The starting design was a nanobody (VHH) directed at a DUF4224 domain-containing protein from Comamonas, of which the sequence used may represent a single domain.

Target sequence: MAEFLTSQERRELTGFAWRGKQADWLRSKGLPFKTDGSRLIVLRTHVHQWLAGKKFSGGGGVNLGAIK

Starting nanobody sequence: DVQLVESGGGLVQPGGSLRLSCAASGRTFSRSVMGWFRQAPGKAREFVVAILGSGTAIDAVSLEGRFTISRDNAKNTVYLQINSLRPEDTAVYYCASLVPGDLGGVSTNDAFDYWGQGTLVTVSS

Folding the sequences together gives this model.
Amino acid sequence: MAEFLTSQERRELTGFAWRGKQADWLRSKGLPFKTDGSRLIVLRTHVHQWLAGKKFSGGGGVNLGAIK
Amino acid sequence: DVQLVESGGGLVQPGGSLRLSCAASGRTFSRSVMGWFRQAPGKAREFVVAILGSGTAIDAVSLEGRFTISRDNAKNTVYLQINSLRPEDTAVYYCASLVPGDLGGVSTNDAFDYWGQGTLVTVSS
């Protein structure tokens, strides 16, 4: 099982094709992600934890990479 | 608004099986992430499993292989197959949907946007 969400999975999860809107959506939902150049990286384990109700904070539990 | 209606609950013996259904209204189902939760008496609601619009399970956790999620986008319906039922599976089971961001509000840290009223599964002890 891949460690990161695929591009299609990100589109399906967020409802957006555009990386910037995907990032905005992830931020608003409190789901951690990382931006690495042109890549938007979302860990599968974080999605599982988030769906299970885990709250990610901006301090300790959120791993936000490069920012817009 | 999306309305979700669960069905298929009932009284079953340990070791039995049930298939729960959740019918969704509206035009967003085929692109929505669908999930199942359950709440046992006196306990917090807990996550069971979820499925993407394409049918790909995203972090579906069925540690013992007893819970299988599936969907039929043509019927706007998501299913939960529960096998080898145990008394601890007794709970109200809720269907939930996460509407695509371009079709719904995205203003909260909550994962799912809409919830059904639940269907009761009772496993006799």

All structures and binding effects were computed rather than measured. Residues are numbered sequentially along each chain, not by an antibody scheme, and all replacements were in the nanobody.

CDR3 supplied much of the starting interface. Its Leu98 and Ala111 met the target's Trp25, Trp50 and Leu51, while Asp110 and Asp113 paired with target Lys55 and Lys29. CDR2 lay against target Glu12, His48 and Leu51, CDR1 reached Gly15, and framework Phe47 rested on target Leu51 and Ala52. Each trial was compared with the working design, the best obtained up to that point.

Trial 1 changed aspartate 102 to tyrosine and alanine 111 to aspartate, both in CDR3. Asp102 had rested on target Phe16, while Ala111 had contacted Trp50 and Leu51 and hydrogen-bonded to Lys29 through its backbone. The prediction suggested far poorer binding. No reliable pose emerged. Burying a carboxylate against nonpolar side chains is costly, which makes Asp111 a plausible cause, although the tyrosine may have contributed.

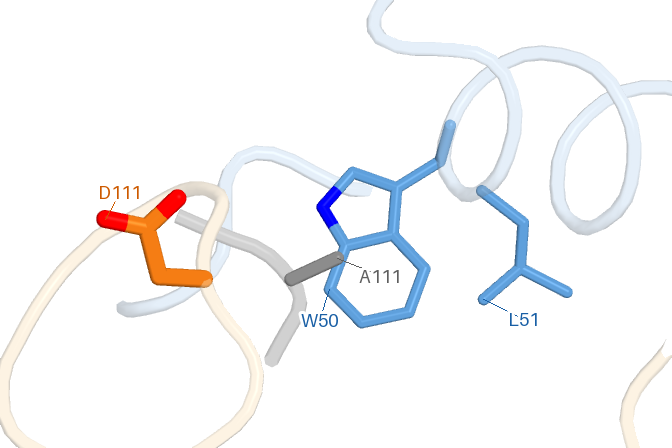
Alanine 111 to aspartate beside target Trp50 and Leu51, with the old side chain gray, the new one orange and target residues blue. Here and below, any dashes link polar atoms that lie close in one sampled model; the text follows the consensus of the predictions, so the two can differ.

Trial 2 changed arginine 31 to tyrosine in CDR1, with valine 106 to isoleucine and asparagine 109 to aspartate in CDR3. Arg31 had hydrogen-bonded to the target's Gly15 backbone, Val106 had grazed Lys29, and Asn109 had brushed Ser28 through Gly30 and Lys55. The predicted effect was neutral. Tyr31 and Ile106 made little or no contact. Asp109 gained a backbone hydrogen bond to target Lys55, but the salt bridges of Asp110 and Asp113 disappeared, so gains and losses may have cancelled.

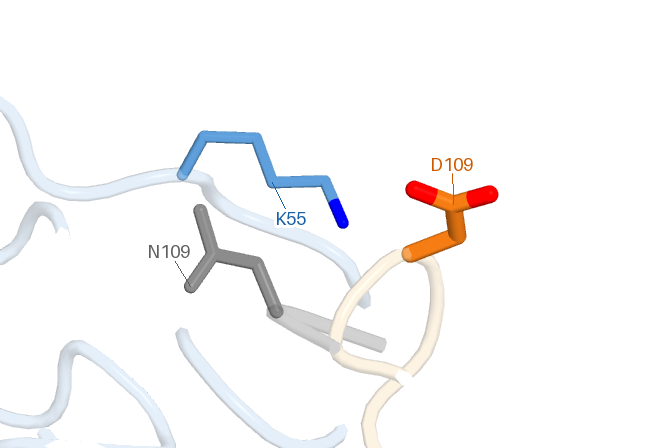
Asparagine 109 to aspartate near target Lys55, with the old binder laid onto the new pose.

Trial 3 changed arginine 31 to lysine, alanine 50 to valine in CDR2, and aspartate 110 to serine. Arg31 had bonded to target Gly15, Ala50 had just reached Leu51, and Asp110 had held Lys55 by a salt bridge and Lys29 by a backbone hydrogen bond. Predicted binding came out weaker than for the working design. Val50 settled against target Leu51, but Lys31 lost steady contact, Ser110 only grazed Lys29, and Leu98 left Trp50. The added nonpolar contact apparently could not offset these losses.

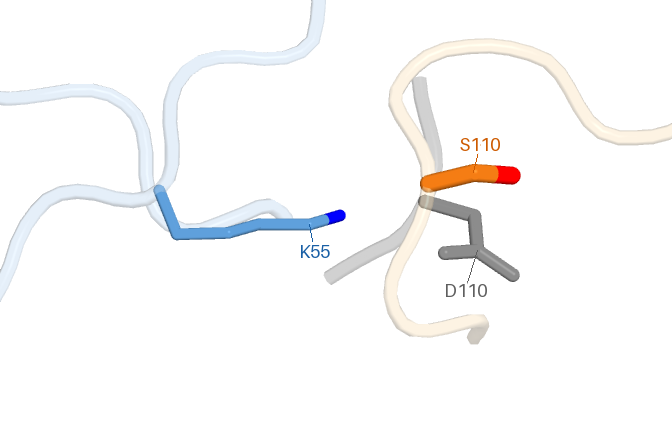
Aspartate 110 to serine near target Lys55.

Trial 4 changed leucine 98 to arginine, asparagine 109 to leucine and alanine 111 to aspartate. Leu98 had lain against target Trp25 and Trp50, Ala111 against Trp50 and Leu51, and Asn109 at the margin. With these installed, the nanobody was predicted to be a far inferior binder. Its placement was uncertain, plausibly because two charges now faced the same hydrophobic patch.

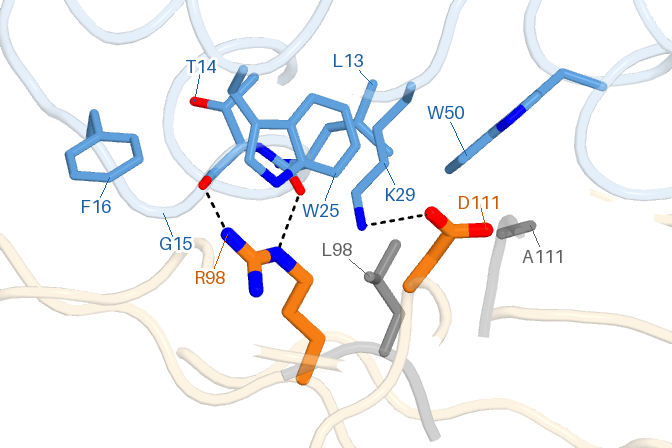
Leucine 98 to arginine and alanine 111 to aspartate, with target residues including Trp25, Lys29 and Trp50.

Trial 5 changed valine 33 to alanine in CDR1 and aspartate 113 to phenylalanine in CDR3. Val33 had lightly touched target Glu12 and Leu13, and Asp113 had formed a salt bridge with Lys29. The variant was modelled to bind far less strongly, and no dependable pose was found. Phenylalanine cannot supply the lysine's countercharge, but trial 2 had lost that bridge without a net penalty, so the new ring or the smaller Ala33 may also have mattered.

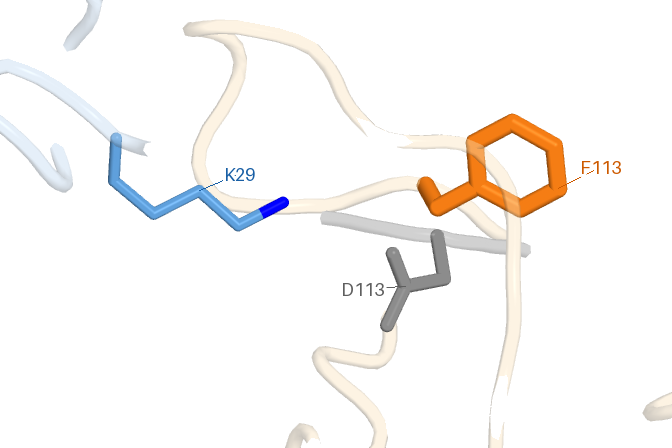
Aspartate 113 to phenylalanine near target Lys29.

Trial 6 combined leucine 98 to arginine with aspartate 102 to tyrosine, replacing the residues that had contacted the target's two tryptophans and Phe16, respectively. Relative to the working design, predicted affinity was greatly lowered. The complex could not be placed with confidence. Ala111 was intact here, so this pair was disruptive without Asp111, perhaps because arginine is too long and polar for the space that leucine filled.

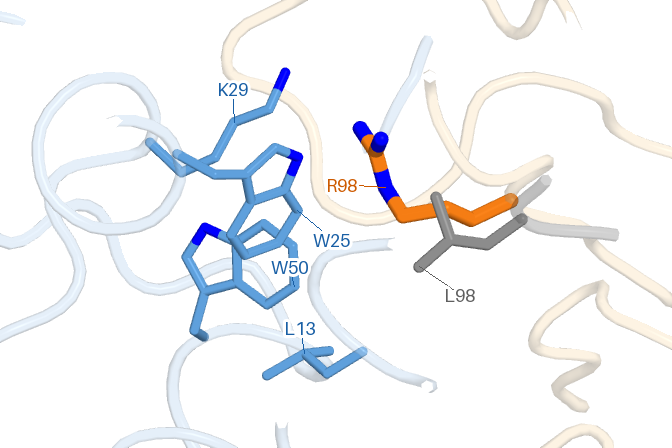
Leucine 98 to arginine among target Leu13, Trp25, Lys29 and Trp50.

Trial 7 changed isoleucine 58 to threonine in CDR2, leucine 98 to arginine and aspartate 110 to glutamate. Ile58 had contacted target Leu51, Leu98 the tryptophans, and Asp110 both Lys29 and Lys55. Modelling suggested much poorer binding, again without a trustworthy pose. Arg98 had now given this result with different companions, which implicated it without isolating it.

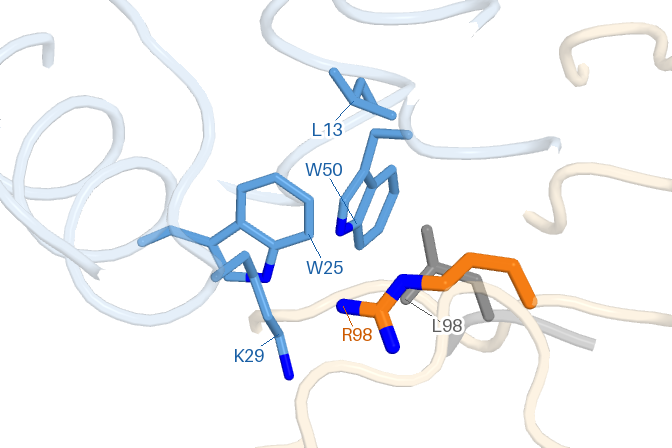
Leucine 98 to arginine, shown with target Leu13, Trp25, Lys29 and Trp50.

Trial 8 changed threonine 56 to arginine and isoleucine 58 to arginine, both in CDR2. Thr56 had skimmed target Glu9, and Ile58 had rested on Leu51. On evaluation, the predicted effect was neutral. Arg56 formed a salt bridge with target Glu12, and Arg58 another with Glu9. However, Arg58 approached target Arg44, binder Asp59 approached Glu9, and the hydrogen bonds of Ser54 and Asp59 were lost. Like-charge repulsion and broken bonds probably offset the new pairs.

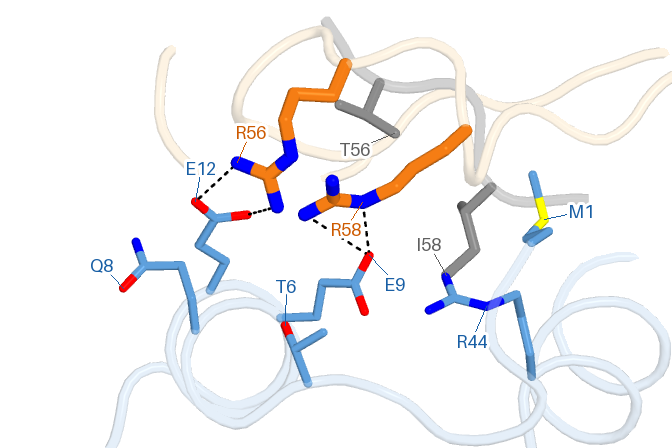
Threonine 56 to arginine and isoleucine 58 to arginine near target Glu9, Glu12 and Arg44, with the old binder laid onto the new pose.

Trial 9 changed leucine 98 to tyrosine and alanine 111 to tyrosine. Between them, the old residues had covered target Trp25, Trp50 and Leu51. With both rings present, predicted binding came out weaker. Tyr98 kept only Trp25 and Tyr111 only Trp50, while Asp102 left target Phe16 and Asp113 lost its salt bridge. The added bulk likely prevented CDR3 from seating closely.

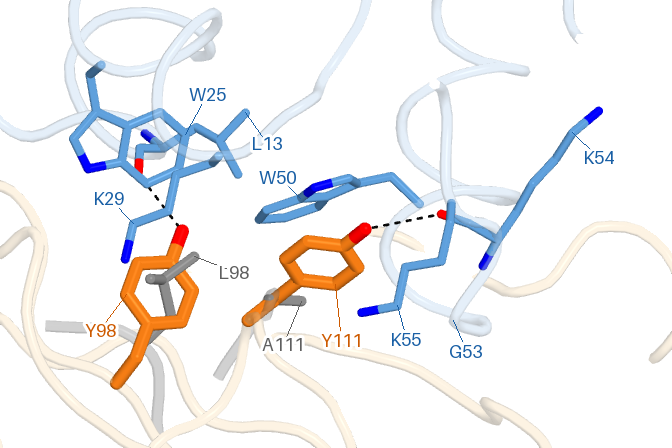
Leucine 98 to tyrosine and alanine 111 to tyrosine, with target residues including Trp25, Lys29 and Trp50.

Trial 10 changed aspartate 102 to tyrosine, asparagine 109 to leucine and alanine 111 to aspartate. The old residues had touched target Phe16, the edge of the site around Lys29, and Trp50 and Leu51, respectively. The resulting binder was expected to be far inferior, and it had no well-defined pose. Adding Leu109 therefore did not rescue the pair from trial 1.

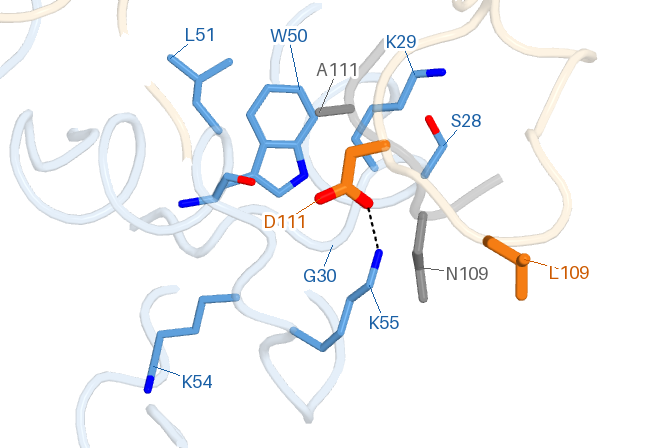
Alanine 111 to aspartate and asparagine 109 to leucine, with target residues including Lys29, Trp50 and Leu51.

Trial 11 changed serine 54 to lysine in CDR2, with asparagine 109 to tyrosine and phenylalanine 112 to tryptophan in CDR3. Ser54 had hydrogen-bonded to target Glu12, Asn109 had made only glancing contacts, and Phe112 had lain on Leu51. The variant was predicted to bind more strongly and became the working design. Lys54 lay along target Glu12 with a backbone hydrogen bond. Tyr109 covered target Ser28, Lys29 and Gly30 and bonded through its backbone to Lys55. Trp112 kept the Leu51 contact and added a hydrogen bond to that residue's backbone, which an indole can donate and a phenyl ring cannot. Any of the three may have helped.

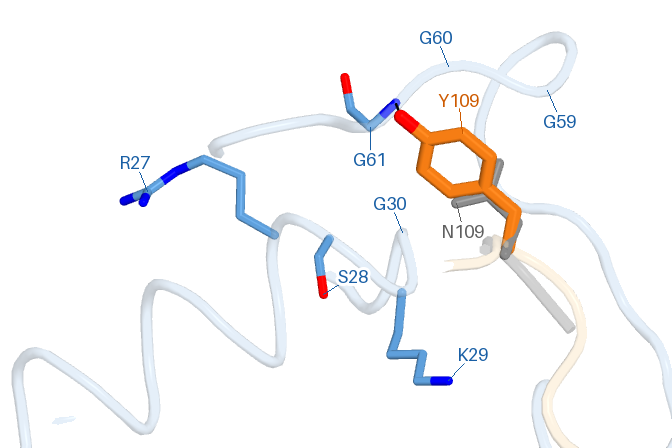
Asparagine 109 to tyrosine, with target residues including Ser28, Lys29 and Gly30.

Trial 12 changed leucine 52 to threonine and glycine 53 to proline in CDR2. In the working design, Leu52 had contacted target Glu9 and Glu12, and Gly53 had grazed Glu12. Predicted affinity was greatly raised, and both replacements were carried forward. Neither new residue held a steady target contact. Instead, Lys54 exchanged its backbone bond for a salt bridge with target Glu12, Ser107 bonded to Lys29, and Tyr109 gained a backbone-to-backbone bond with Ser28. In CDR1, Arg31 lost its hydrogen bond and Val33 its contact with target Leu13. The benefit seemed indirect: proline may have stiffened the loop, while threonine removed a hydrophobic group from an acidic surface.

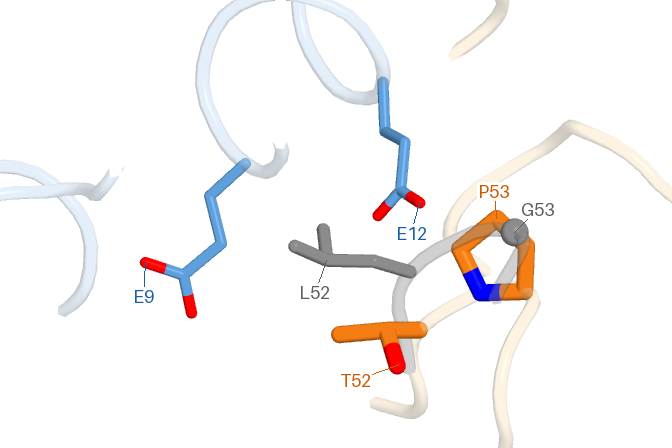
Leucine 52 to threonine and glycine 53 to proline near target Glu9 and Glu12.

Trial 13 changed leucine 98 to phenylalanine and glycine 101 to leucine in CDR3. Leu98 had contacted both target tryptophans, and Gly101 had formed a backbone-to-backbone hydrogen bond with Thr14. The calculation suggested far poorer binding and gave no reliable pose. Both new residues were nonpolar but larger, pointing to crowding or to a backbone shape that required glycine.

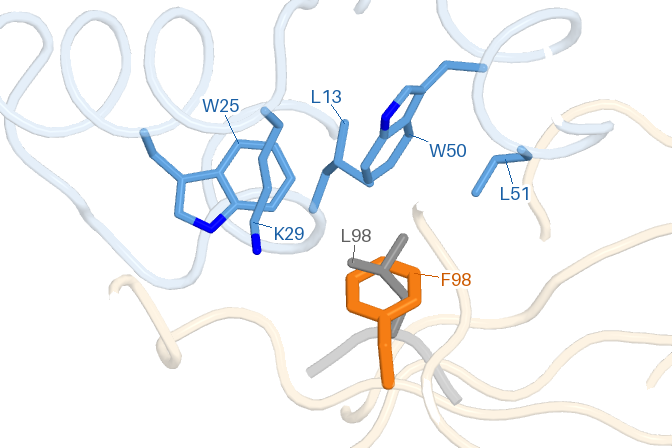
Leucine 98 to phenylalanine, with target residues including Trp25, Trp50 and Leu51.

Trial 14 changed isoleucine 58 to phenylalanine, serine 107 to glycine and tyrosine 109 to proline. Ile58 had by now rested on target His48, Ser107 had bonded to Lys29, and Tyr109 had bonded to Ser28 and Lys55 and touched Gly59. The predicted effect was strongly unfavorable. Phe58 spread across target Val47, His48 and Leu51, and positions 52 to 54 made new contacts with Glu12, although the salt bridge there broke. Gly107 and Pro109 retained little or no contact, Leu98 left target Trp25, and Asp110 lost its backbone bond with Lys29. Losing the serine hydroxyl, the tyrosine ring and a backbone amide hydrogen probably outweighed the CDR2 gains.

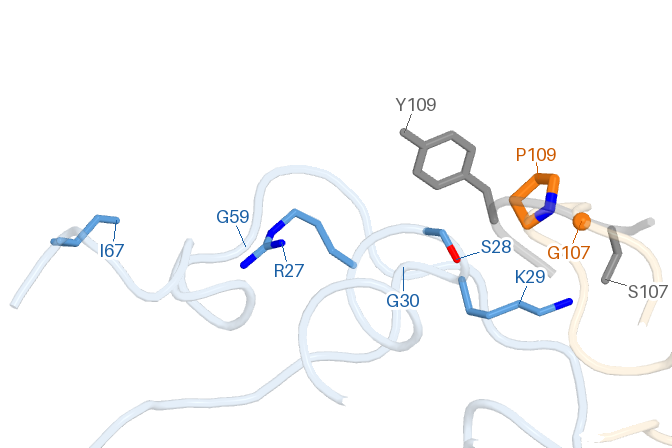
Tyrosine 109 to proline and serine 107 to glycine, with target residues including Ser28, Lys29 and Gly59.

Trial 15 changed arginine 31 to leucine, aspartate 102 to threonine and aspartate 113 to serine. Arg31 had only grazed target Gly15, Asp102 had lain on Gly15 and Phe16, and Asp113 had paired with Lys29. Predicted binding came out far weaker, with no convincing pose. Removing two acidic CDR3 residues was a likelier cause than changing the peripheral arginine.

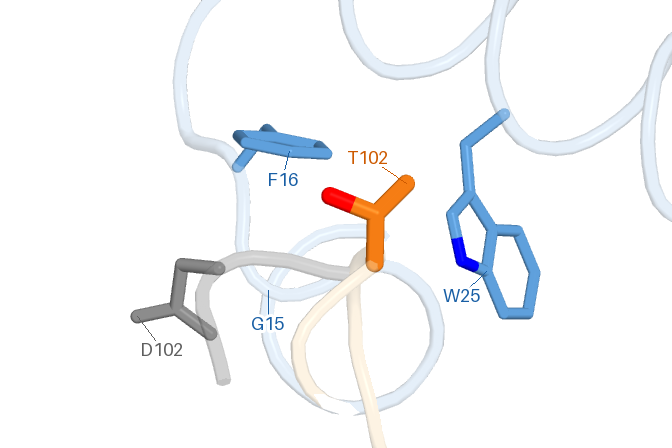
Aspartate 102 to threonine near target Gly15, Phe16 and Trp25, with the variant laid onto the earlier design's pose.

Trial 16 changed glycine 101 to valine and tyrosine 109 to alanine. Gly101 had bonded to target Thr14, and Tyr109 to Ser28 and Lys55. With these installed, the binder was predicted to be far inferior. Val101 reached target Phe16 and Trp25 but lost the Thr14 bond, and Asp102 left Phe16. Ala109 made only faint contacts, and Ser107 released target Lys29. Because alanine retains its amide hydrogen, the tyrosine side chain itself may have helped position this segment.

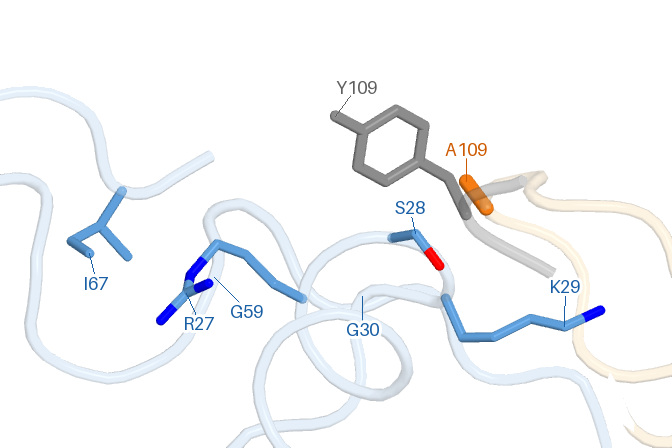
Tyrosine 109 to alanine, with target residues including Ser28, Lys29 and Gly59.

Trial 17 changed arginine 31 to alanine, aspartate 102 to serine and serine 107 to threonine. The old residues had brushed target Gly15, rested on Gly15 and Phe16, and bonded to Lys29, respectively. The variant was computed to bind less strongly than the working design. Ala31 made no steady contact, and Ser102 only skimmed target Trp25 and Lys29. Thr107 rested on target Ser28, and Thr108 gained a backbone bond to it, which apparently did not repay the lost Phe16 contact and Lys29 bond.

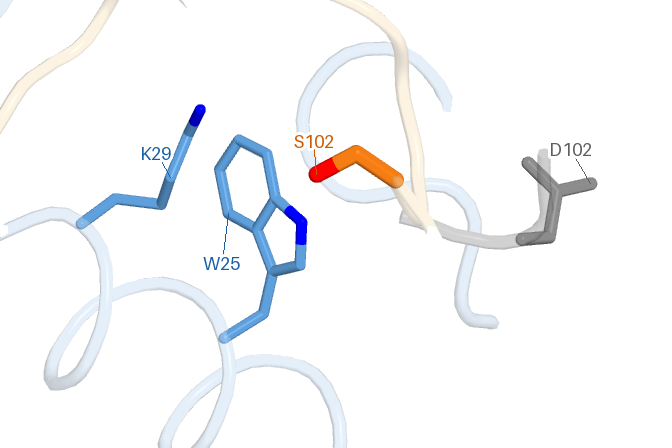
Aspartate 102 to serine near target Trp25 and Lys29, with the old binder laid onto the new pose.

The best design overall came from trial 12 and carried Thr52, Pro53, Lys54, Tyr109 and Trp112. It had a confidently modelled interface and was predicted to bind far better than the starting design.

Final sequence: DVQLVESGGGLVQPGGSLRLSCAASGRTFSRSVMGWFRQAPGKAREFVVAITPKGTAIDAVSLEGRFTISRDNAKNTVYLQINSLRPEDTAVYYCASLVPGDLGGVSTYDAWDYWGQGTLVTVSS

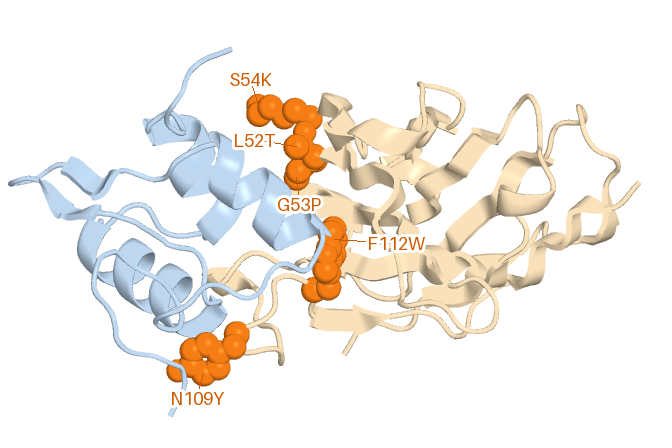
The final complex, with the target pale blue, the binder pale orange and side chains that differ from the start as orange spheres.

The predictions favored a close nonpolar fit to the target's Trp25, Trp50 and Leu51, provided by leucine at binder position 98, alanine at 111, tryptophan at 112 and framework Phe47. Around this core they favored Gly101 against target Thr14, Asp102 against Phe16, Ser107 and Tyr109 along Ser28 and Lys29, and aspartates at 110 and 113 facing Lys55 and Lys29. In CDR2, they favored Lys54 opposite target Glu12, preceded by threonine and proline, with Ile58 resting on His48.

The predictions disfavored variants with charge or added bulk at 98 and 111, a side chain at 101, or the loss of Tyr109 or the CDR3 aspartates. New salt bridges brought no net gain when accompanied by nearby like charges and lost hydrogen bonds. Since every trial combined replacements, these preferences remained inferences about individual positions.